Changing a nanobody against a hexapeptide-repeat transferase

The target is a transferase hexapeptide (six repeat-containing protein) from Flavobacteriaceae.

Target sequence: MISKVRETLWHIISAYKIFVMNKIYGMHVDPSAKVSFKAKLDKSINPKGIYIGKYSRVLYQSVILAHDYSRALKVDTIIKNNCIIGIRAIIMPGITVHEHSVVASGSVVTKDVPPHCIVAGNPARVVKEGISVSNEGQIIR

Starting nanobody, numbered sequentially rather than by an antibody scheme: QVQLQESGGGLVQAGGSLRLSCAASGNIYSSDYMGWYRQAPGKEREFVAAITDDGNTAYADSVKGRFTISRDNAKNTVYLQMNSLKPEDTAVYYCASILGVYWGQGTQVTVSS

Backbone model:
């Protein structure tokens, strides 16, 4: 009972946050996505370039950029469905993270991430293929 | 829940070697993908190395060729072999799940010049 009340409150707060991201900042965040309050999204320069798909998770202090600082260019940075962006990972501008892929904690993603894989490192590279991510955020091999 | 315990840190002269250990317990699914991270004084925590359940590895460029991550699945333990240590490698080293949800308490590595 207490855990059900806490879960319900968390869902309400999450839905409000996604509403603000979409309606106030103009982001494209699916309602089923889970975005940490501490994730650093491009709110001031090009929030409209941020896309986060169904069941994707953007974890604590990860960074998603949607502008190319060197030329002040605005680009789309796309996290497709069922992805996990690990704690403190950085997604560089213009990157697509394809479906069912995982970005390891602390990684710096400088190239598109293929579907169904785990990438790790700085710069990130594919370290595992053939995985999926459940709607509940569990990595399935 | 996964619980992580690092060991093997210490003081070593430049050019020396250390081997860090990380014993993992709890949900084995979460411990399948593990990594090492480090934090030097006044700096942010940074990626060092990661290993998958089937032994694939990734490294930060700053440690590639000097550090080797490995695992012993029977002991549910991940290792970091650190060779050719430099003063710049001085940091608290943390073992973590590769999503960064579970962290150990850290072990100090100090490399003297």
């Amino acid at each position: 009972m207490i855990s059900k009340v806490r879960e319900t409150l968390w869902h309400i707060i999450s839905a409000y946050k996604i509403f603000v991201m979409n309606k106030i900042y103009g982001m494209h965040v699916d309602p089923s996505a889970k975005v940490s309050f501490k994730a650093k999204l491009d709110k001031s320069i090009n929030p409209k370039g941020i896309y986060i798909g169904k069941y994707s998770r953007v974890l604590y202090q990860s960074v998603i950029l949607a502008h190319d600082y060197s030329r002040a260019l605005k680009v789309d940075t796309i996290i497709k469905n069922n992805c996990i962006i690990g704690i403190r990972a950085i997604i560089m501008p213009g990157i697509t993270v394809h479906e069912h892929s995982v970005v390891a904690s602390g990684s710096v993603v400088t190239k598109d991430v293929p579907p169904h894989c785990i990438v790790a490192g700085n710069p990130a590279r594919v370290v595992k293929e053939g995985i999926s991510v459940s709607n509940e955020g569990q990595i399935i091999r | 829940q996964v619980q992580l315990q690092e060991s093997g840190g210490g003081l070593v002269q430049a050019g020396g070697s250390l081997r860090l250990s990380c014993a993992a317990s709890g949900n084995i699914y979460s411990s399948d993908y593990m990594g090492w991270y480090r934090q030097a004084p006044g700096k942010e925590r940074e990626f060092v190395a990661a290993i998958t359940d089937d032994g694939n590895t990734a490294y930060a460029d700053s440690v590639k060729g000097r550090f080797t991550i490995s695992r012993d699945n029977a002991k549910n333990t991940v290792y970091l072999q650190m060779n050719s240590l430099k003063p710049e490698d001085t940091a608290v080293y943390y073992c973590a799940s590769i999503l960064g949800v579970y962290w150990g308490q850290g072990t100090q590595v100090t490399v003297s010049s």

Nothing here is measured in a laboratory: every structure and every effect on binding is a model's prediction.

What does Y59W do in the binder's CDR2, where Tyr59 only grazes the target's Gly121 and Asn122? The candidate ranks about level with the starting design, which remains the baseline, the best design so far. Trp59 brushes the same residues and also target Arg125, apparently too lightly to matter.

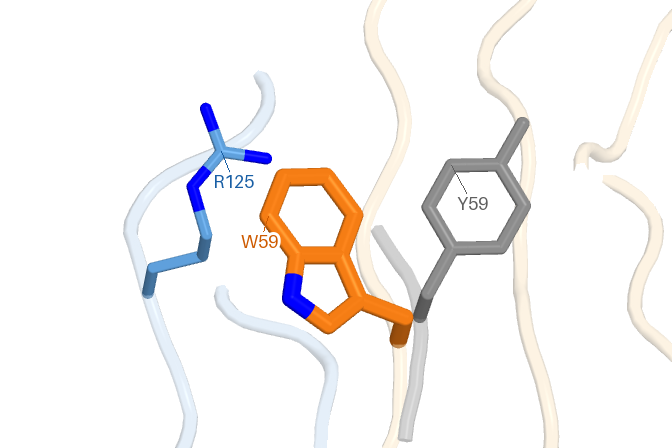
Y59W is shown beside target Arg125, with the old side chain gray, the new one orange and the target's residues blue. Each close-up shows one of several predicted models, with close polar atoms joined by dashes; the text follows the consensus of the predictions, so the two can differ.

What about G100N in CDR3, where the glycine makes only faint contact with target Ile87 and Ser105? Predicted binding is stronger, and G100N joins the baseline. Asn100 rests against both residues. Binder Ile98 gains a backbone hydrogen bond to target Ser105 and contact with Ile118, while binder Leu99 loses its backbone bond with target Ile87. A side chain here probably fills space that glycine leaves empty, and may steady the loop.

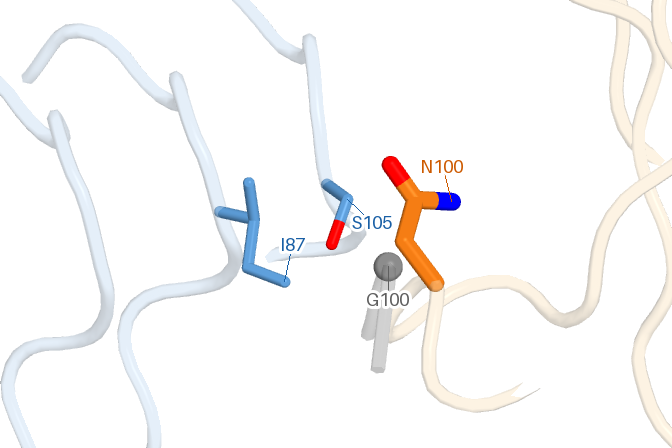
G100N is shown with target Ile87 and Ser105.

How does Y33R+T57I fare, when Tyr33 in CDR1 lies against target Ile118 and Lys128, and the backbone of Thr57 in CDR2 hydrogen-bonds to target Arg125? By the model, it is far less likely to bind. No reliable placement on the target emerges, so the new contacts are unknown. Trading an aromatic ring for a positive charge beside a lysine is a plausible cause, but the two changes cannot be separated.

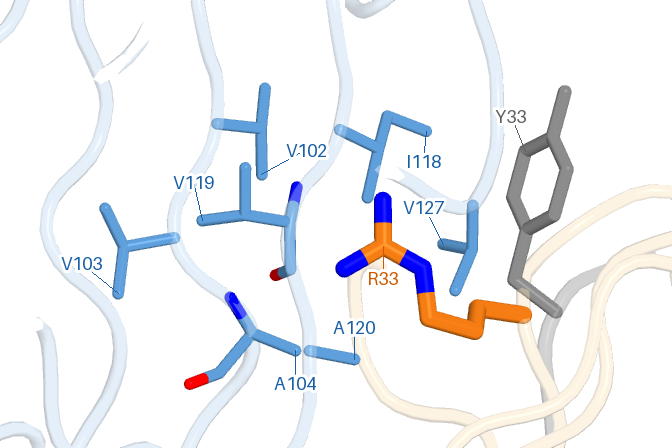
Y33R is laid onto the earlier design's pose, near target residues including Val102, Ala104, Ile118 and Ala120.

What happens with N100L, which replaces the asparagine lying against target Ile87 and Ser105? This candidate ranks worse, so Asn100 stays. Leucine touches the same two residues, and the contacts do not explain the drop. A polar amide may simply suit the neighborhood of a serine better than a hydrocarbon does.

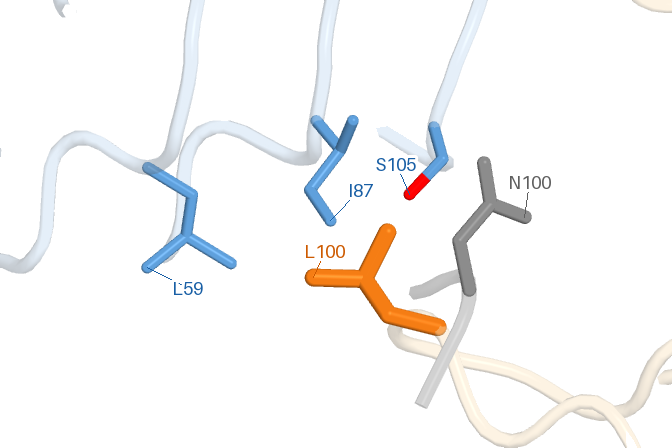
N100L appears with the target's Leu59, Ile87 and Ser105.

What comes of D32N+Y59W, given that Asp32 in CDR1 has no steady target contact in this baseline, and Tyr59 shares a backbone hydrogen bond with target Asn122? The pair comes out far ahead in the prediction, and both changes are carried forward. Trp59 keeps the backbone bond and leans on target Arg125. Asn32 lightly touches target Arg141, which gains a hydrogen bond from the backbone of binder Ser30. A broad indole ring is a good partner for arginine, yet Y59W alone made little difference to the starting design. The gain may therefore depend on Asn32, or on how these changes combine with each other and with Asn100.

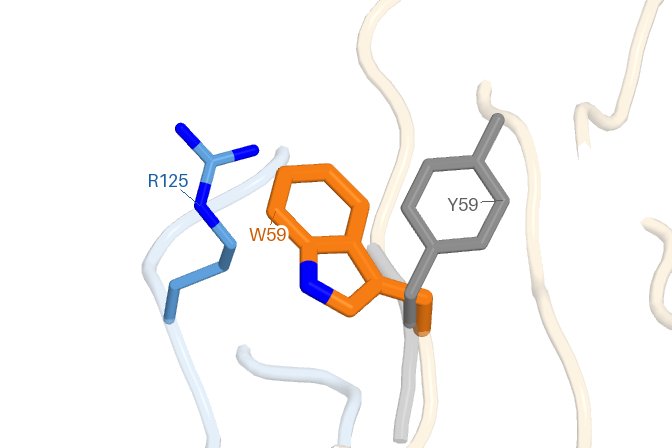
The Y59W change is drawn next to target Arg125.

Trp59 now lies on target Arg125, while Ile98 in CDR3 sits against target Ala104 and Ile118 and bonds to Ser105 through its backbone, so what does W59L+I98L do? It scores far below the baseline. Leu59 is left with a glancing contact to target Asn122, and Leu98 meets target Ile139 in place of the isoleucine's partners. Binder Ser30, Ser31 and Tyr33 also lose their hydrogen bonds to target Arg141. The damage appears to spread across the interface, though either change could be responsible.

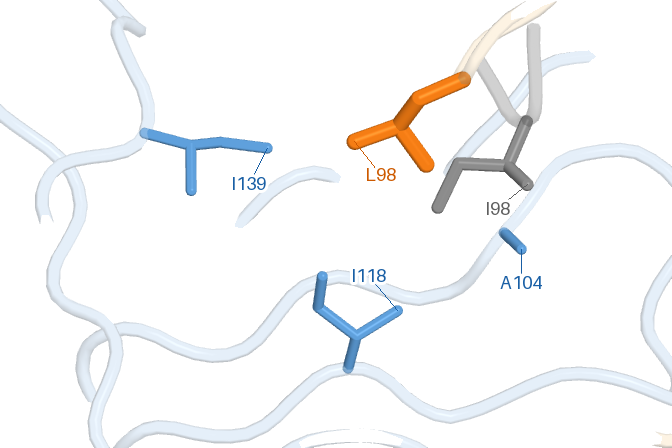
I98L is shown among target Ala104, Ile118 and Ile139.

How does the model treat S31E+N56H, where the backbone of Ser31 in CDR1 bonds to target Arg141, and Asn56 in CDR2 touches target Val127 and hydrogen-bonds to its backbone? Predicted binding is far weaker, and the model settles on no dependable complex. Histidine may be unable to reproduce the asparagine's bond, or glutamate may disturb CDR1; this candidate cannot tell them apart.

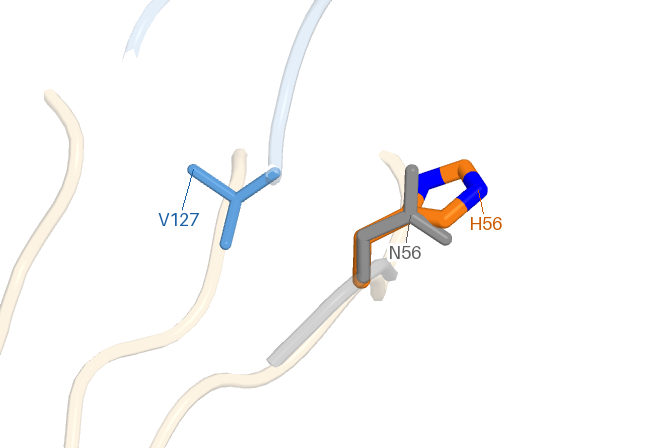
N56H is drawn beside target Val127.

What does T57V do to a threonine whose link to the target is a backbone hydrogen bond to Arg125? The candidate comes out behind in the prediction. Valine, similar in shape but without the hydroxyl, keeps that bond. Elsewhere, binder Ser30 loses its bond to target Arg141, but the contacts at position 57 itself offer no explanation.

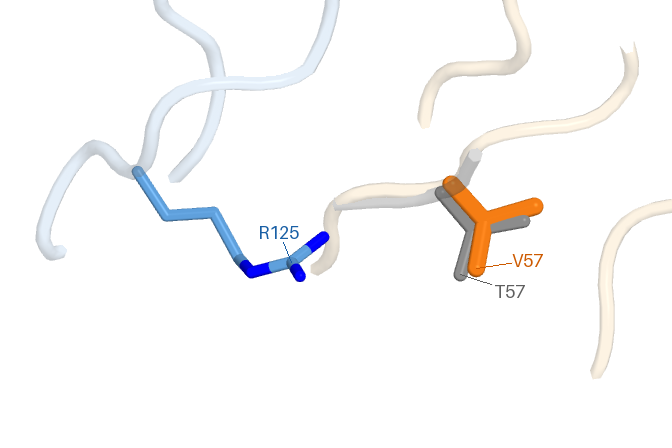
T57V is shown with target Arg125.

What follows from W59Y+I98Y, which replaces both the tryptophan by target Asn122 and Arg125 and the isoleucine by target Ala104, Ser105 and Ile118? It ranks far worse, with no trustworthy bound arrangement. Earlier designs dock with Tyr59, so suspicion falls on a bulky ring crowding the site of Ile98, though giving up Trp59 may contribute too.

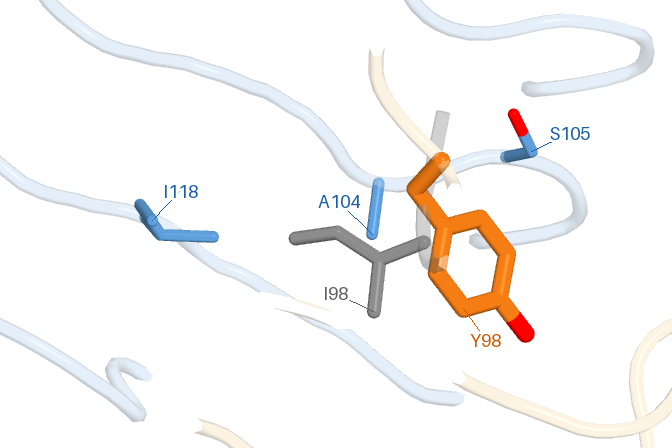
I98Y appears with target Ala104, Ser105 and Ile118.

What is the effect of A58S, which adds a hydroxyl to a CDR2 alanine resting on target Ala120 and Arg125? Predicted binding is essentially unchanged, and the baseline keeps its alanine. Ser58 holds both contacts and adds a hydrogen bond to the backbone of Ala120, while binder Tyr33 picks up target Lys128. The new bond may only repay the cost of taking a hydroxyl out of water.

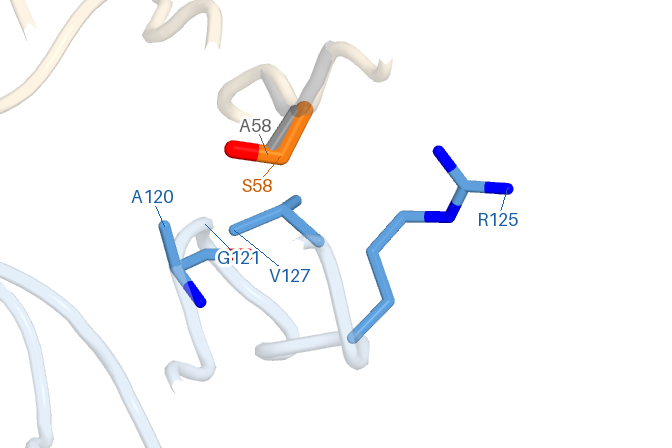
A58S is shown with target Ala120, Gly121, Arg125 and Val127.

And I98M, which puts a longer, unbranched side chain where isoleucine meets target Ala104, Ser105 and Ile118? The model finds this candidate less likely to bind. Met98 keeps those contacts, backbone bonds included, and also reaches target Val102 and Ile139. However, binder Tyr33 shifts from target Ile118 to Ala104 and Ala120, and both it and binder Ser30 lose hydrogen bonds to target Arg141. Methionine's extra reach seems to come at the expense of CDR1.

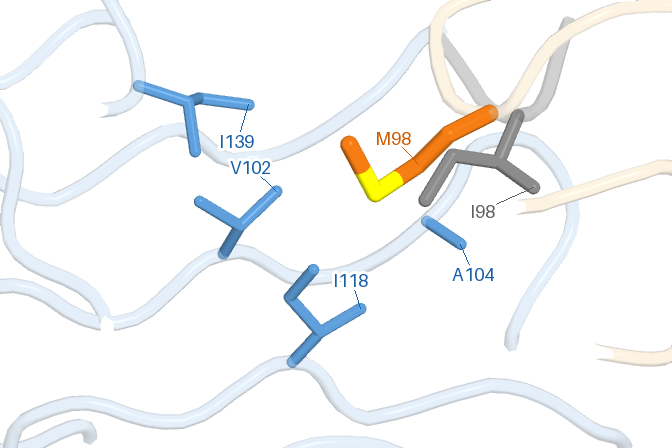
I98M is drawn among target Val102, Ala104, Ile118 and Ile139.

What does T57F+A58S bring, starting from Thr57 with its backbone bond to target Arg125, and Ala58 against target Ala120 and Arg125? It scores above the baseline and replaces it. Ser58 keeps the alanine's contacts and hydrogen-bonds to both Arg125 and the backbone of Ala120. Phe57 gives up the bond to Arg125 and only skims target Val127, but the backbone of binder Trp59 now bonds to that arginine. Binder Tyr33 gains contact with target Lys128, while binder Ser30 and Ser31 lose their bonds to target Arg141. Since A58S alone makes no real difference, T57F appears necessary for the gain, perhaps by adjusting how its neighbors meet Arg125.

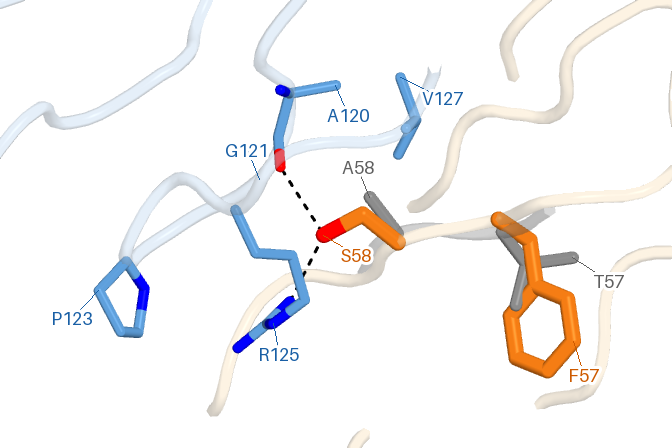
T57F+A58S is shown with target Ala120, Gly121, Pro123, Arg125 and Val127.

How does S30R+V101T compare, when neither Ser30 in CDR1 nor Val101 in CDR3 now has a lasting contact with the target? It ranks about the same, and neither change is kept. Arg30 and Thr101 find no steady partner either, which probably explains the small effect.

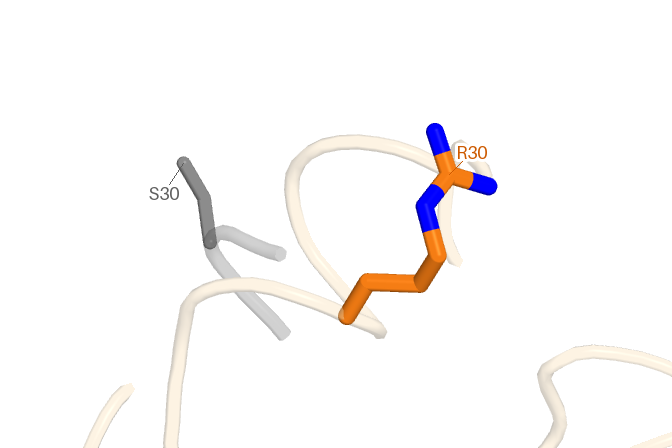
S30R is shown with the old binder laid onto the new pose and no target residue near enough to draw.

What about I28S+V101T, which makes polar two hydrophobic residues, in CDR1 and CDR3, that have no regular contact with the target? The prediction hardly moves, and the baseline stands. Neither new residue engages the target. Framework Arg45 of the binder comes close to target Arg88, a meeting of like charges that carries no evident net cost.

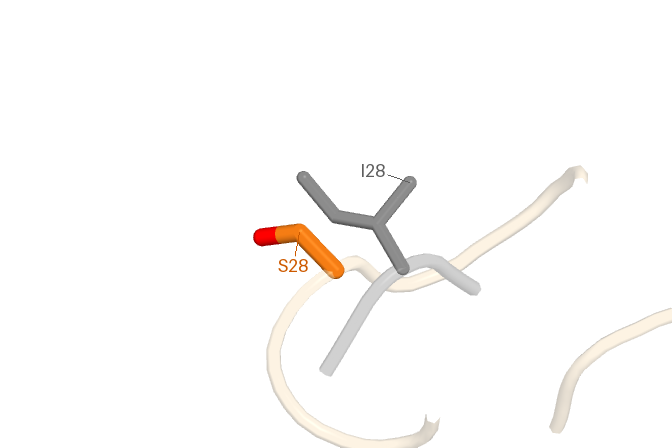
I28S is shown, with no target residue close enough to include.

What does I28S do by itself, at that same CDR1 position off the interface? Again the candidate scores about level with the baseline and is not adopted. Ser28 makes no steady target contact, suggesting that the interface is indifferent to this swap.

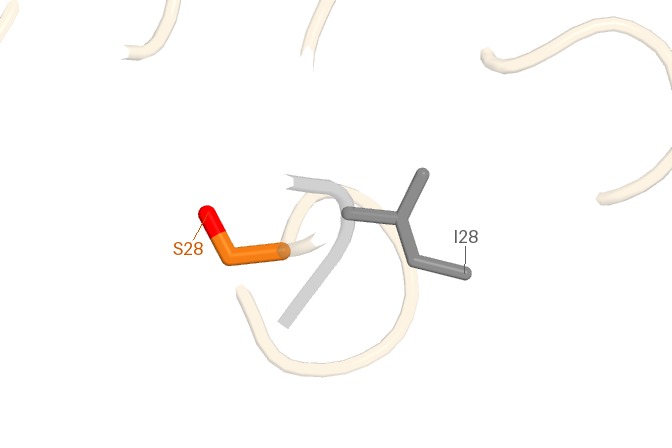
The single change I28S is drawn without target residues, as none lies close enough.

What results from S58N+L99D, where Ser58 bonds to target Ala120 and Arg125, and Leu99 in CDR3 lies against target Ile84 and Val102 with a backbone bond to Ser105? The candidate falls far behind in the prediction, and the model cannot place it with confidence. A charged aspartate is likely a poor match for that hydrophobic patch, and asparagine may be too large for a position where alanine and serine fit. Neither change is tested alone.

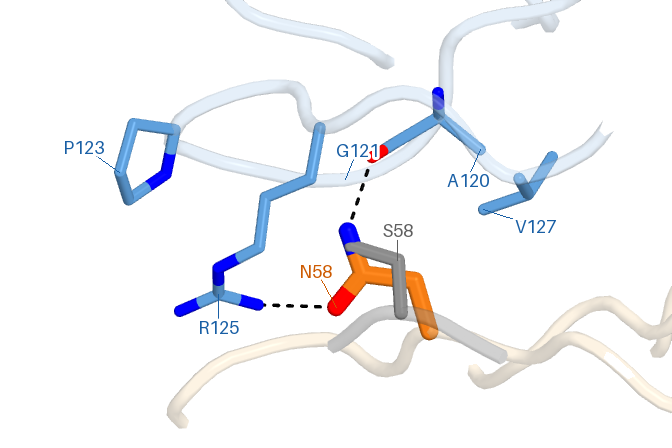
S58N appears with target Ala120, Gly121, Pro123, Arg125 and Val127.

Which design is best overall? It is the one carrying D32N+T57F+A58S+Y59W+G100N, which ranks far better than the start and has a confidently predicted interface.

Its sequence: QVQLQESGGGLVQAGGSLRLSCAASGNIYSSNYMGWYRQAPGKEREFVAAITDDGNFSWADSVKGRFTISRDNAKNTVYLQMNSLKPEDTAVYYCASILNVYWGQGTQVTVSS

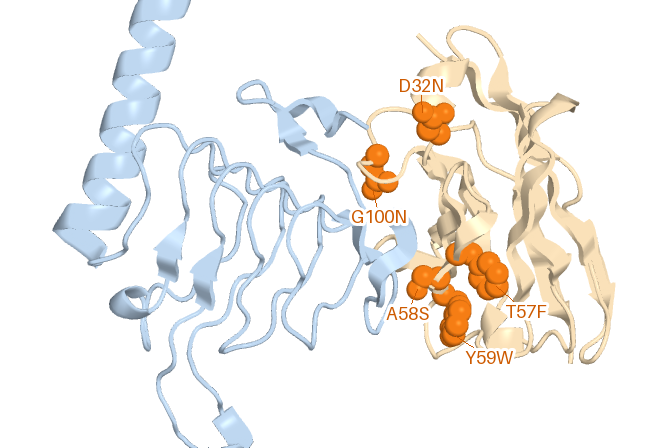
The whole final complex is shown with the target pale blue, the binder pale orange and the side chains that differ from the start as orange spheres.

What does this target want from a binder? In CDR3, the predictions favor hydrophobic side chains of a particular shape: Ile98 against target Ala104 and Ile118, and Leu99 against target Ile84 and Val102, with both backbones bonded to target Ser105. At binder position 100, asparagine is preferred to glycine or leucine. In CDR2, they favor a small Ser58 between aromatic Phe57 and Trp59, with the serine and tryptophan engaging target Arg125. Ser58 and Trp59 appear in gains only in company, the first with Phe57 and the second with Asn32 in CDR1.

The modelled interface also rests on binder Tyr33 against target Ile118, Lys128, Ile139 and Arg141, and on binder Thr52 and Asn56 against target Val127. Acidic binder residues meet the target's positive charges: Asp53 pairs with Lys128 and Arg141, Asp54 with Lys128, and Glu44 with Arg88. Framework Tyr37 and Phe47 cover the target around Ser105 and Gly121. These acidic and framework residues, like Thr52, are never varied, so their value is inferred from contacts alone.

The predictions argue against methionine at binder position 98, despite its wider reach, and against valine at 57. Less certainly, because the evidence comes from paired changes, they warn against leucine or tyrosine at 98, a charge at 31, 33 or 99, histidine at 56, isoleucine at 57, asparagine at 58 and giving up Trp59. The changes tried at 28, 30 and 101, which have no steady target contact in the best design, offer no predicted advantage.